Designing a minibinder against a DUF1048 domain-containing protein

The starting design is an 85-residue helical minibinder set against a largely helical surface of its target, a DUF1048 domain-containing protein from Lactobacillales.

Target: MSNFKALIKKVVGDKKEYKEYKRRIAALPVEYRQVFQEIEKYAWHFSDHSGANMFNALTDLLDLFEEGAANGTPIKNITGEKVGDFAETIVNEVAGKWTDKQKEKLNHQFSKQ

Starting design: SKEKIFASIFIILIKKYKKEIGKEILSKEEKEDILIIFKMSYDEINKATGLSKEEFKKLMKKISDYLKEGDNKFDDSLIEYLLKN

A model of the two together, with the target as the first chain:
Amino acid sequence: MSNFKALIKKVVGDKKEYKEYKRRIAALPVEYRQVFQEIEKYAWHFSDHSGANMFNALTDLLDLFEEGAANGTPIKNITGEKVGDFAETIVNEVAGKWTDKQKEKLNHQFSKQ
Amino acid sequence: SKEKIFASIFIILIKKYKKEIGKEILSKEEKEDILIIFKMSYDEINKATGLSKEEFKKLMKKISDYLKEGDNKFDDSLIEYLLKN
Repeated sequence: MSNFKALIKKVVGDKKEYKEYKRRIAALPVEYRQVFQEIEKYAWHFSDHSGANMFNALTDLLDLFEEGAANGTPIKNITGEKVGDFAETIVNEVAGKWTDKQKEKLNHQFSKQ
Repeated sequence: SKEKIFASIFIILIKKYKKEIGKEILSKEEKEDILIIFKMSYDEINKATGLSKEEFKKLMKKISDYLKEGDNKFDDSLIEYLLKN
């Protein structure tokens, strides 16, 4: 399969995944949905080059919000008191994963003995 | 060219998206959704195009600007827009 054909298949698959993600957000009770959507806006606004890692992080957060809504967990127990600080933590964790990956590549590059 | 490959992929995505939702004119939210979907494939796009991180960011900004300008024609006009400096 050519690289172009494989790429188009990947992008079409991502569209399907993103559509399901949006459906799950819409199904949240309004209180949980509103907070999640503001975190999502913040996270994508500051995401430059880690789109797959960011989507995975937001999907993990969506799992927590769905669980919290089902169990009656107060939103403050999911995010902490300062939602903005929580959102920044997500952005920094996604950035750190990219940095850690580059660090490991550099470590392996010069590990010949 | 790298920019032509990038533009072709984006045009295909947008045409598939518009066909799926049955709309010719996209809302602001739908335009943002398309940008997010394209970003989700960042690694694969860079592998297929040979774009650097900075080149990718520049092209994504151009697409964002293009989507903000009224009529959204997703044909050779988009390719020409992305290729000009």

Structures and changes in binding alike come from a computational model of the interface, and none is measured.

Binder helix 1 lays I9, I12 and L13 on a hydrophobic patch formed by target F4, L7, I8 and V11, while its E20 pairs with target K15 and K19. Helix 2 gathers D33, I36, I37 and M40 around target Y18, and helix 3 reaches the target loop at D48 and H49. Each variant makes substitutions in the parent, the best binder so far, and is compared with it.

1. M40→I/K53→P is predicted to be beneficial and becomes the parent. The branched isoleucine keeps methionine's contacts with target D14, Y18 and F55 and adds W44, perhaps fitting this aromatic surface more closely. In helix 3, proline gives up lysine's contact with target H49 and only grazes W98. Neither substitution can be credited alone.

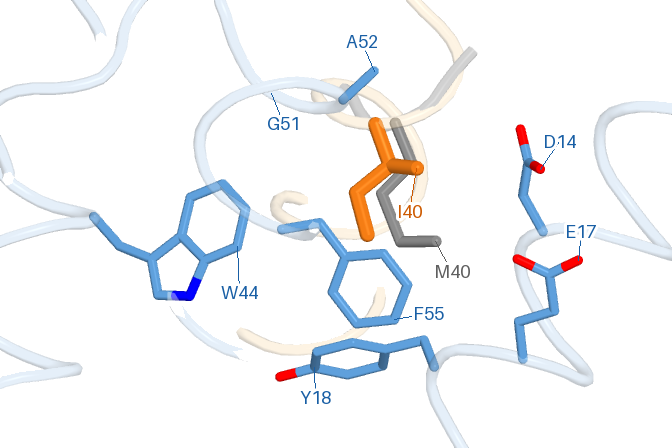
M40→I, with the old side chain gray, the new one orange and target residues, including D14, Y18, W44 and F55, blue. In every panel, a dashed line is a polar contact in that particular model; a bond that most other predictions lack is treated as absent in the text.

2. With I25→K/A48→L, the modelled interface improves, and both substitutions are kept. Loop position 25 makes no lasting target contact either way. On helix 2, alanine scarcely reaches target L7, whereas leucine lies against N3, F4 and L7. Fuller coverage of the hydrophobic patch is a plausible explanation, although binder K39 also gains hydrogen bonds to target S47 and the D48 backbone.

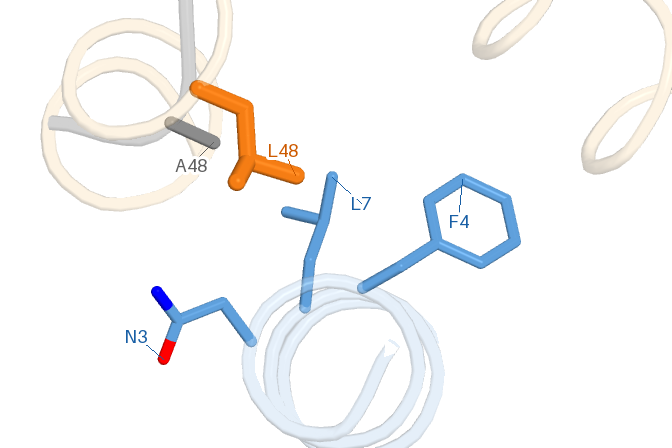
A48→L beside target N3, F4 and L7.

3. I36→T/I40→M is predicted to be deleterious. Threonine still meets target Y18 and W44, but offers their rings less nonpolar surface. Methionine loses target Y18 while gaining a backbone hydrogen bond to K10. Poorer packing around the target tyrosine may be the cost.

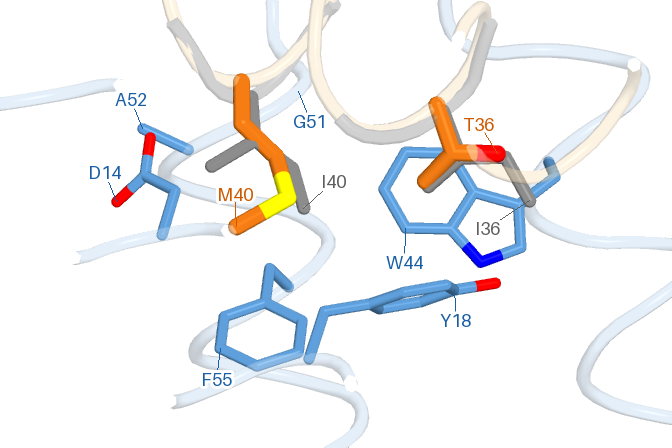
I36→T and I40→M near target D14, Y18, W44 and F55.

4. E20→W/P53→H is predicted to be harmful. Tryptophan rests against target K15 and K19 but cannot replace glutamate's salt bridge to K15. Histidine touches target H49, as proline does in the current parent, so the lost charge pair seems the likelier cause.

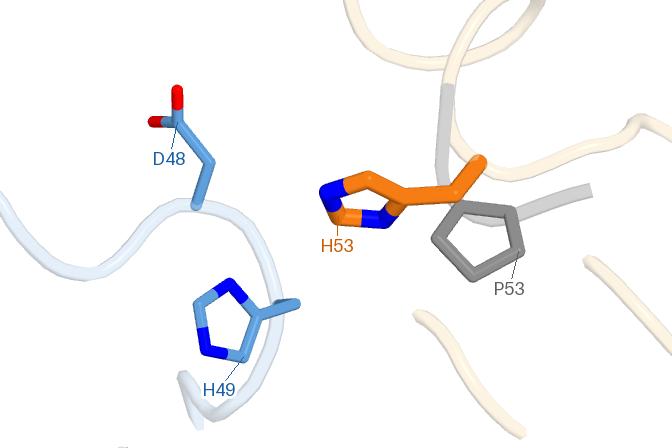
P53→H beside target D48 and H49.

5. The modelled interface deteriorates sharply with I40→M/D43→S/L48→A. Alanine surrenders leucine's packing against target N3, F4 and L7, methionine loses target G51, and serine drops aspartate's faint contacts with target S50 and K101. Uncovering the hydrophobic patch probably matters, though all three helix 2 changes may contribute.

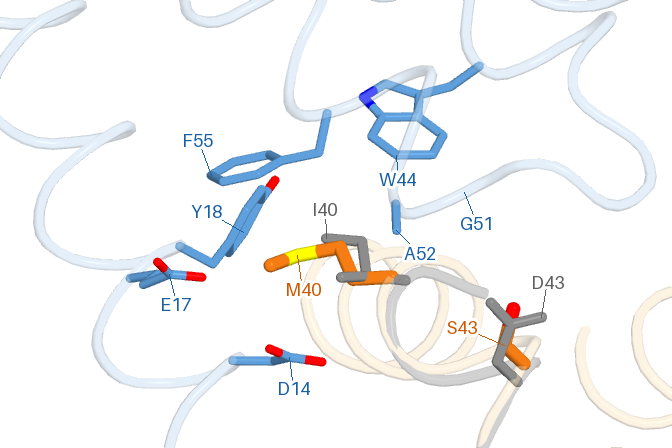
I40→M and D43→S, shown with target D14, Y18, W44 and F55.

6. D43→S/I45→L is predicted to be deleterious. Leucine, on helix 2, sits more firmly against target L7 than isoleucine does, but serine again loses the light touch on target S50 and K101. Elsewhere, binder I9 and K16 part from target F4 and I8, respectively. A local gain can come with losses on a neighbouring helix.

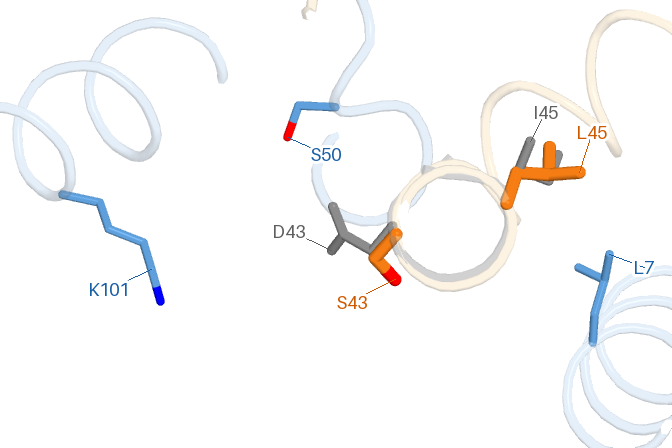
D43→S and I45→L with target L7, S50 and K101.

7. For F6→L/I45→L, the prediction is also harmful. Position 6 on helix 1 has no stable target contact before or after. Binder L45 again engages target L7, while binder L13 and K16 lose target I8. The recurrence suggests that leucine at 45 disturbs how helix 1 sits, though it is never tested alone.

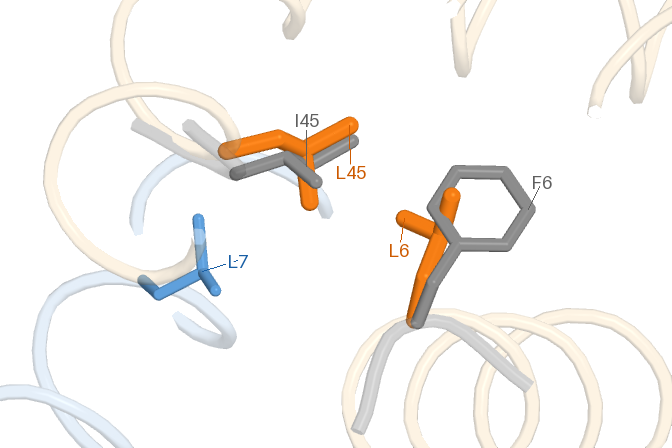
F6→L and I45→L with target L7.

8. I9→K/Y42→F is predicted to be strongly deleterious. Lysine keeps target F4 but loses L7, and brings a charge into the hydrophobic patch. On helix 2, removing the tyrosine hydroxyl accompanies the loss of contact with target H49 and S50. Separate parts of the interface suffer, and either could account for the result.

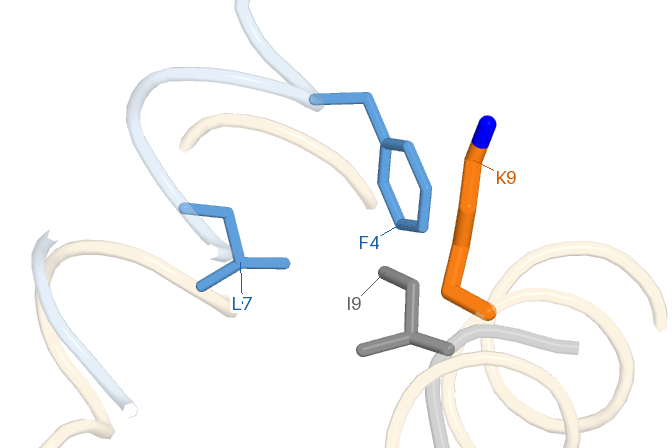
I9→K beside target F4 and L7.

9. With Y17→F/I36→L/I37→M, the modelled interface deteriorates markedly. Position 17 on helix 1 still touches target K15, position 36 keeps target Y18 and W44, and position 37 adds target D14 to K15 and Y18. These contacts do not explain the outcome. The cost may be indirect, since binder K39 loses its hydrogen bonds to target S47 and D48, and binder Y42 leaves target S50.

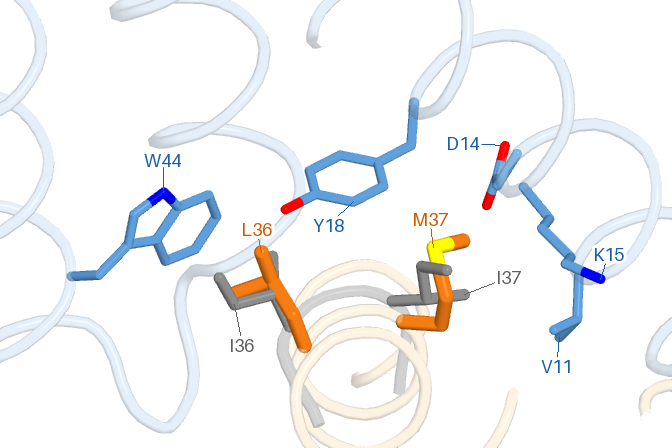
I36→L and I37→M among target D14, K15, Y18 and W44.

10. E20→D/I40→M is predicted to be neutral, and the parent stays. The shorter aspartate preserves the salt bridge to target K15, while methionine again trades target Y18 for a backbone hydrogen bond to K10. Either methionine costs little here or aspartate compensates for it.

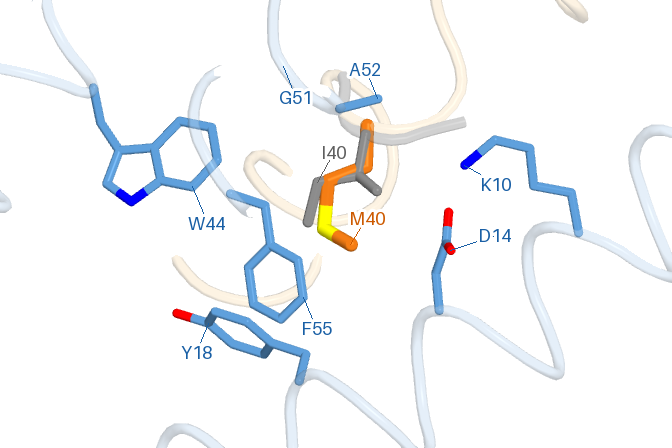
I40→M with target K10, D14, Y18 and F55.

11. I36→T/K39→I is predicted to be very harmful. In the parent, K39 on helix 2 hydrogen-bonds to target S47 and the D48 backbone, lies against H49 and pairs backbone to backbone with G51. Isoleucine merely brushes target W44, G51 and A52, and binder Y42 and F56 lose their loop contacts too. Threonine retains target Y18 and W44, so release of the loop probably explains much of the damage.

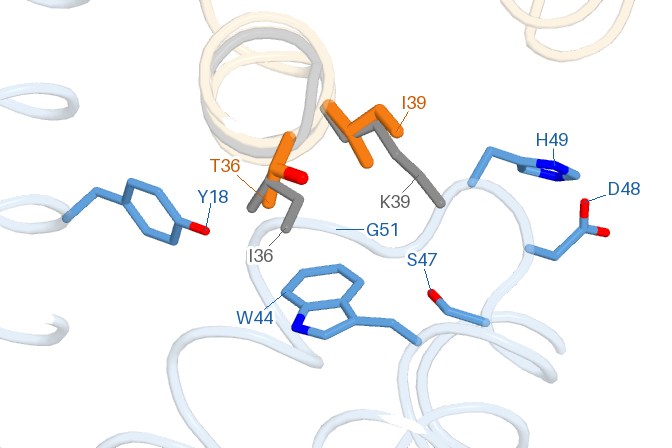
I36→T and K39→I with target Y18, W44, S47, D48, H49 and G51.

12. E3→K/K16→D/E20→D is predicted to be helpful, and all three helix 1 substitutions carry forward. Position 3 stays out of the interface. Position 16 exchanges packing against target I8 for a salt bridge to K15, and position 20 now pairs with target K19 as well as K15. Better charge complementarity is the likely reason. The gain comes despite binder K39 losing its hydrogen bonds to target S47 and D48, so those appear dispensable.

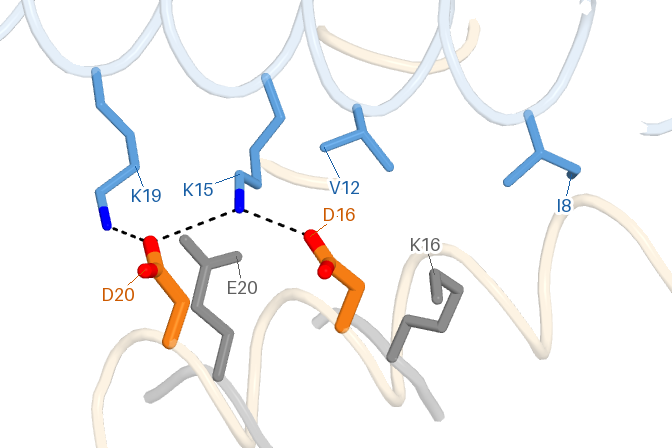
K16→D and E20→D with target I8, V12, K15 and K19.

13. The modelled interface deteriorates greatly with D16→L/I40→M. Leucine forfeits the salt bridge to target K15 and finds no steady partner. Methionine keeps target F55 but loses D14, Y18 and W44. The binder also shifts on the target, which makes it hard to assign the losses to either substitution.

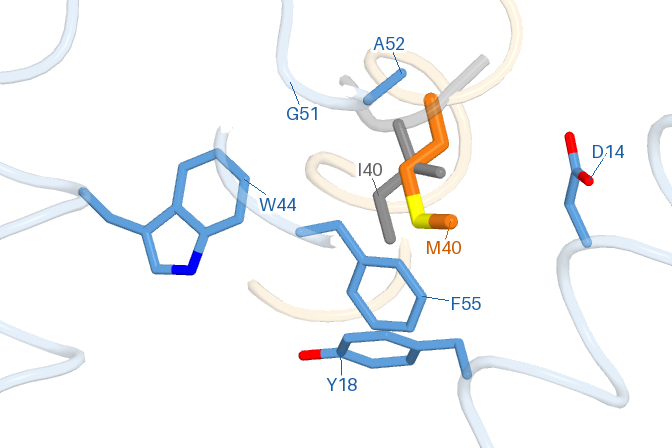
I40→M among target D14, Y18, W44 and F55.

14. I14→V/E44→S is predicted to be beneficial and gives the new parent. Position 14 on helix 1 has no consistent target contact in either form. On helix 2, glutamate lies against target K10, whereas serine only skims L7 and K10. The contacts do not explain this gain.

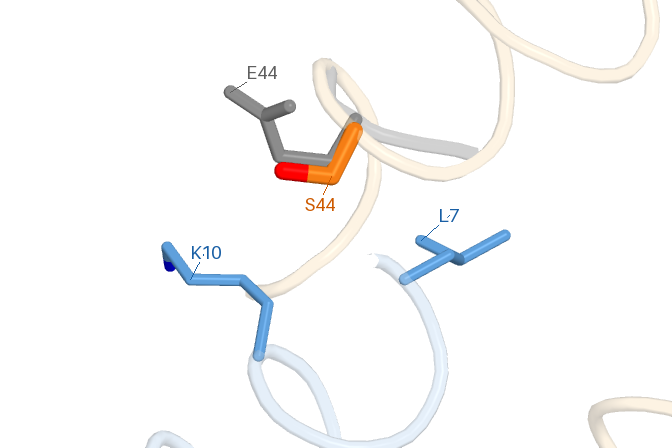
E44→S beside target L7 and K10.

15. I12→Q/K39→R is predicted to be harmless, but is not adopted. Glutamine keeps target I8 and loses F4, which binder S8 now touches. Arginine preserves the backbone bond to target G51, packs against W44, and hydrogen-bonds to S47 and the W44 backbone. Gains at the loop may balance a loss at the hydrophobic patch.

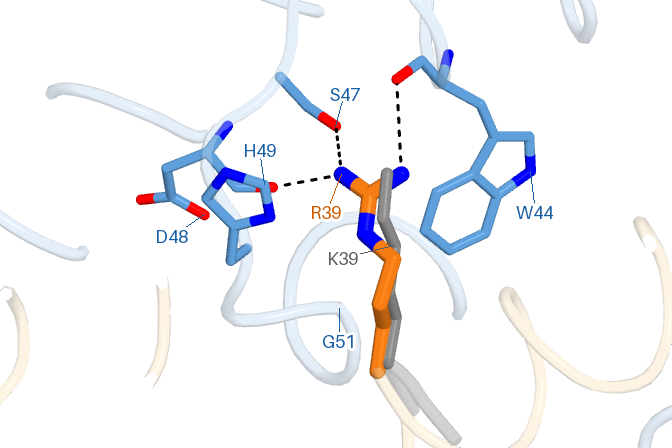
K39→R with target W44, S47, D48, H49 and G51.

16. L13→D/D33→W is predicted to be severely deleterious. Aspartate at 13 loses target K15 and places a charge against nonpolar V11. Tryptophan still contacts target Y18 and K22, but without the former hydrogen bond and salt bridge. Binder D20 also loses its pairing with target K15. Each substitution appears to mismatch the chemistry of its surroundings.

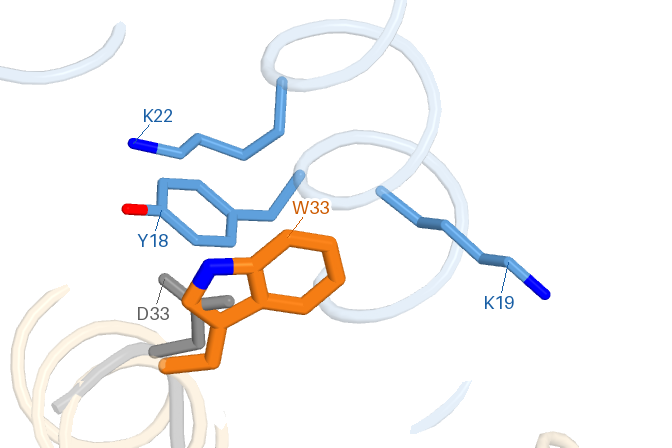
D33→W beside target Y18, K19 and K22.

The best design is variant 14, whose predicted interface is confidently modelled and far better than that of the start. It carries E3→K/I14→V/K16→D/E20→D/I25→K/M40→I/E44→S/A48→L/K53→P.

Final design: SKKKIFASIFIILVKDYKKDIGKEKLSKEEKEDILIIFKISYDSINKLTGLSPEEFKKLMKKISDYLKEGDNKFDDSLIEYLLKN

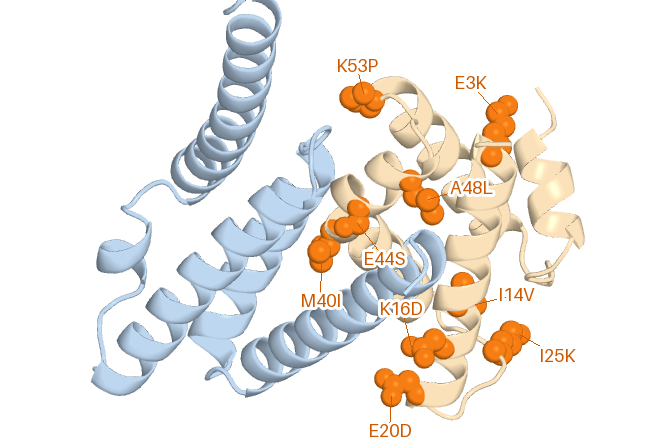
The final complex, with the target pale blue, the binder pale orange and side chains that differ from the start as orange spheres.

The predictions favor nonpolar side chains at binder positions 9, 12, 13 and 48, covering target F4, L7, I8 and V11, although glutamine at 12 is tolerated alongside arginine at 39. They favor isoleucines at binder positions 36, 37 and 40, against the aromatic surface of target Y18, W44 and F55. Aspartates at binder positions 16, 20 and 33 complement target K15, K19 and K22, and binder S41 supplies a hydrogen bond to target D14. Facing the target loop, the preferred binder residues are lysine or arginine at 39 and tyrosine at 42.

The choices to avoid, as modelled, are charges at binder positions 9 and 13, hydrophobic replacements for those aspartates, isoleucine at 39, leucine at 45, and smaller side chains at 36 and 48. Methionine at 40 appears only in variants that are neutral or worse. Because every variant combines substitutions, each of these preferences remains an inference.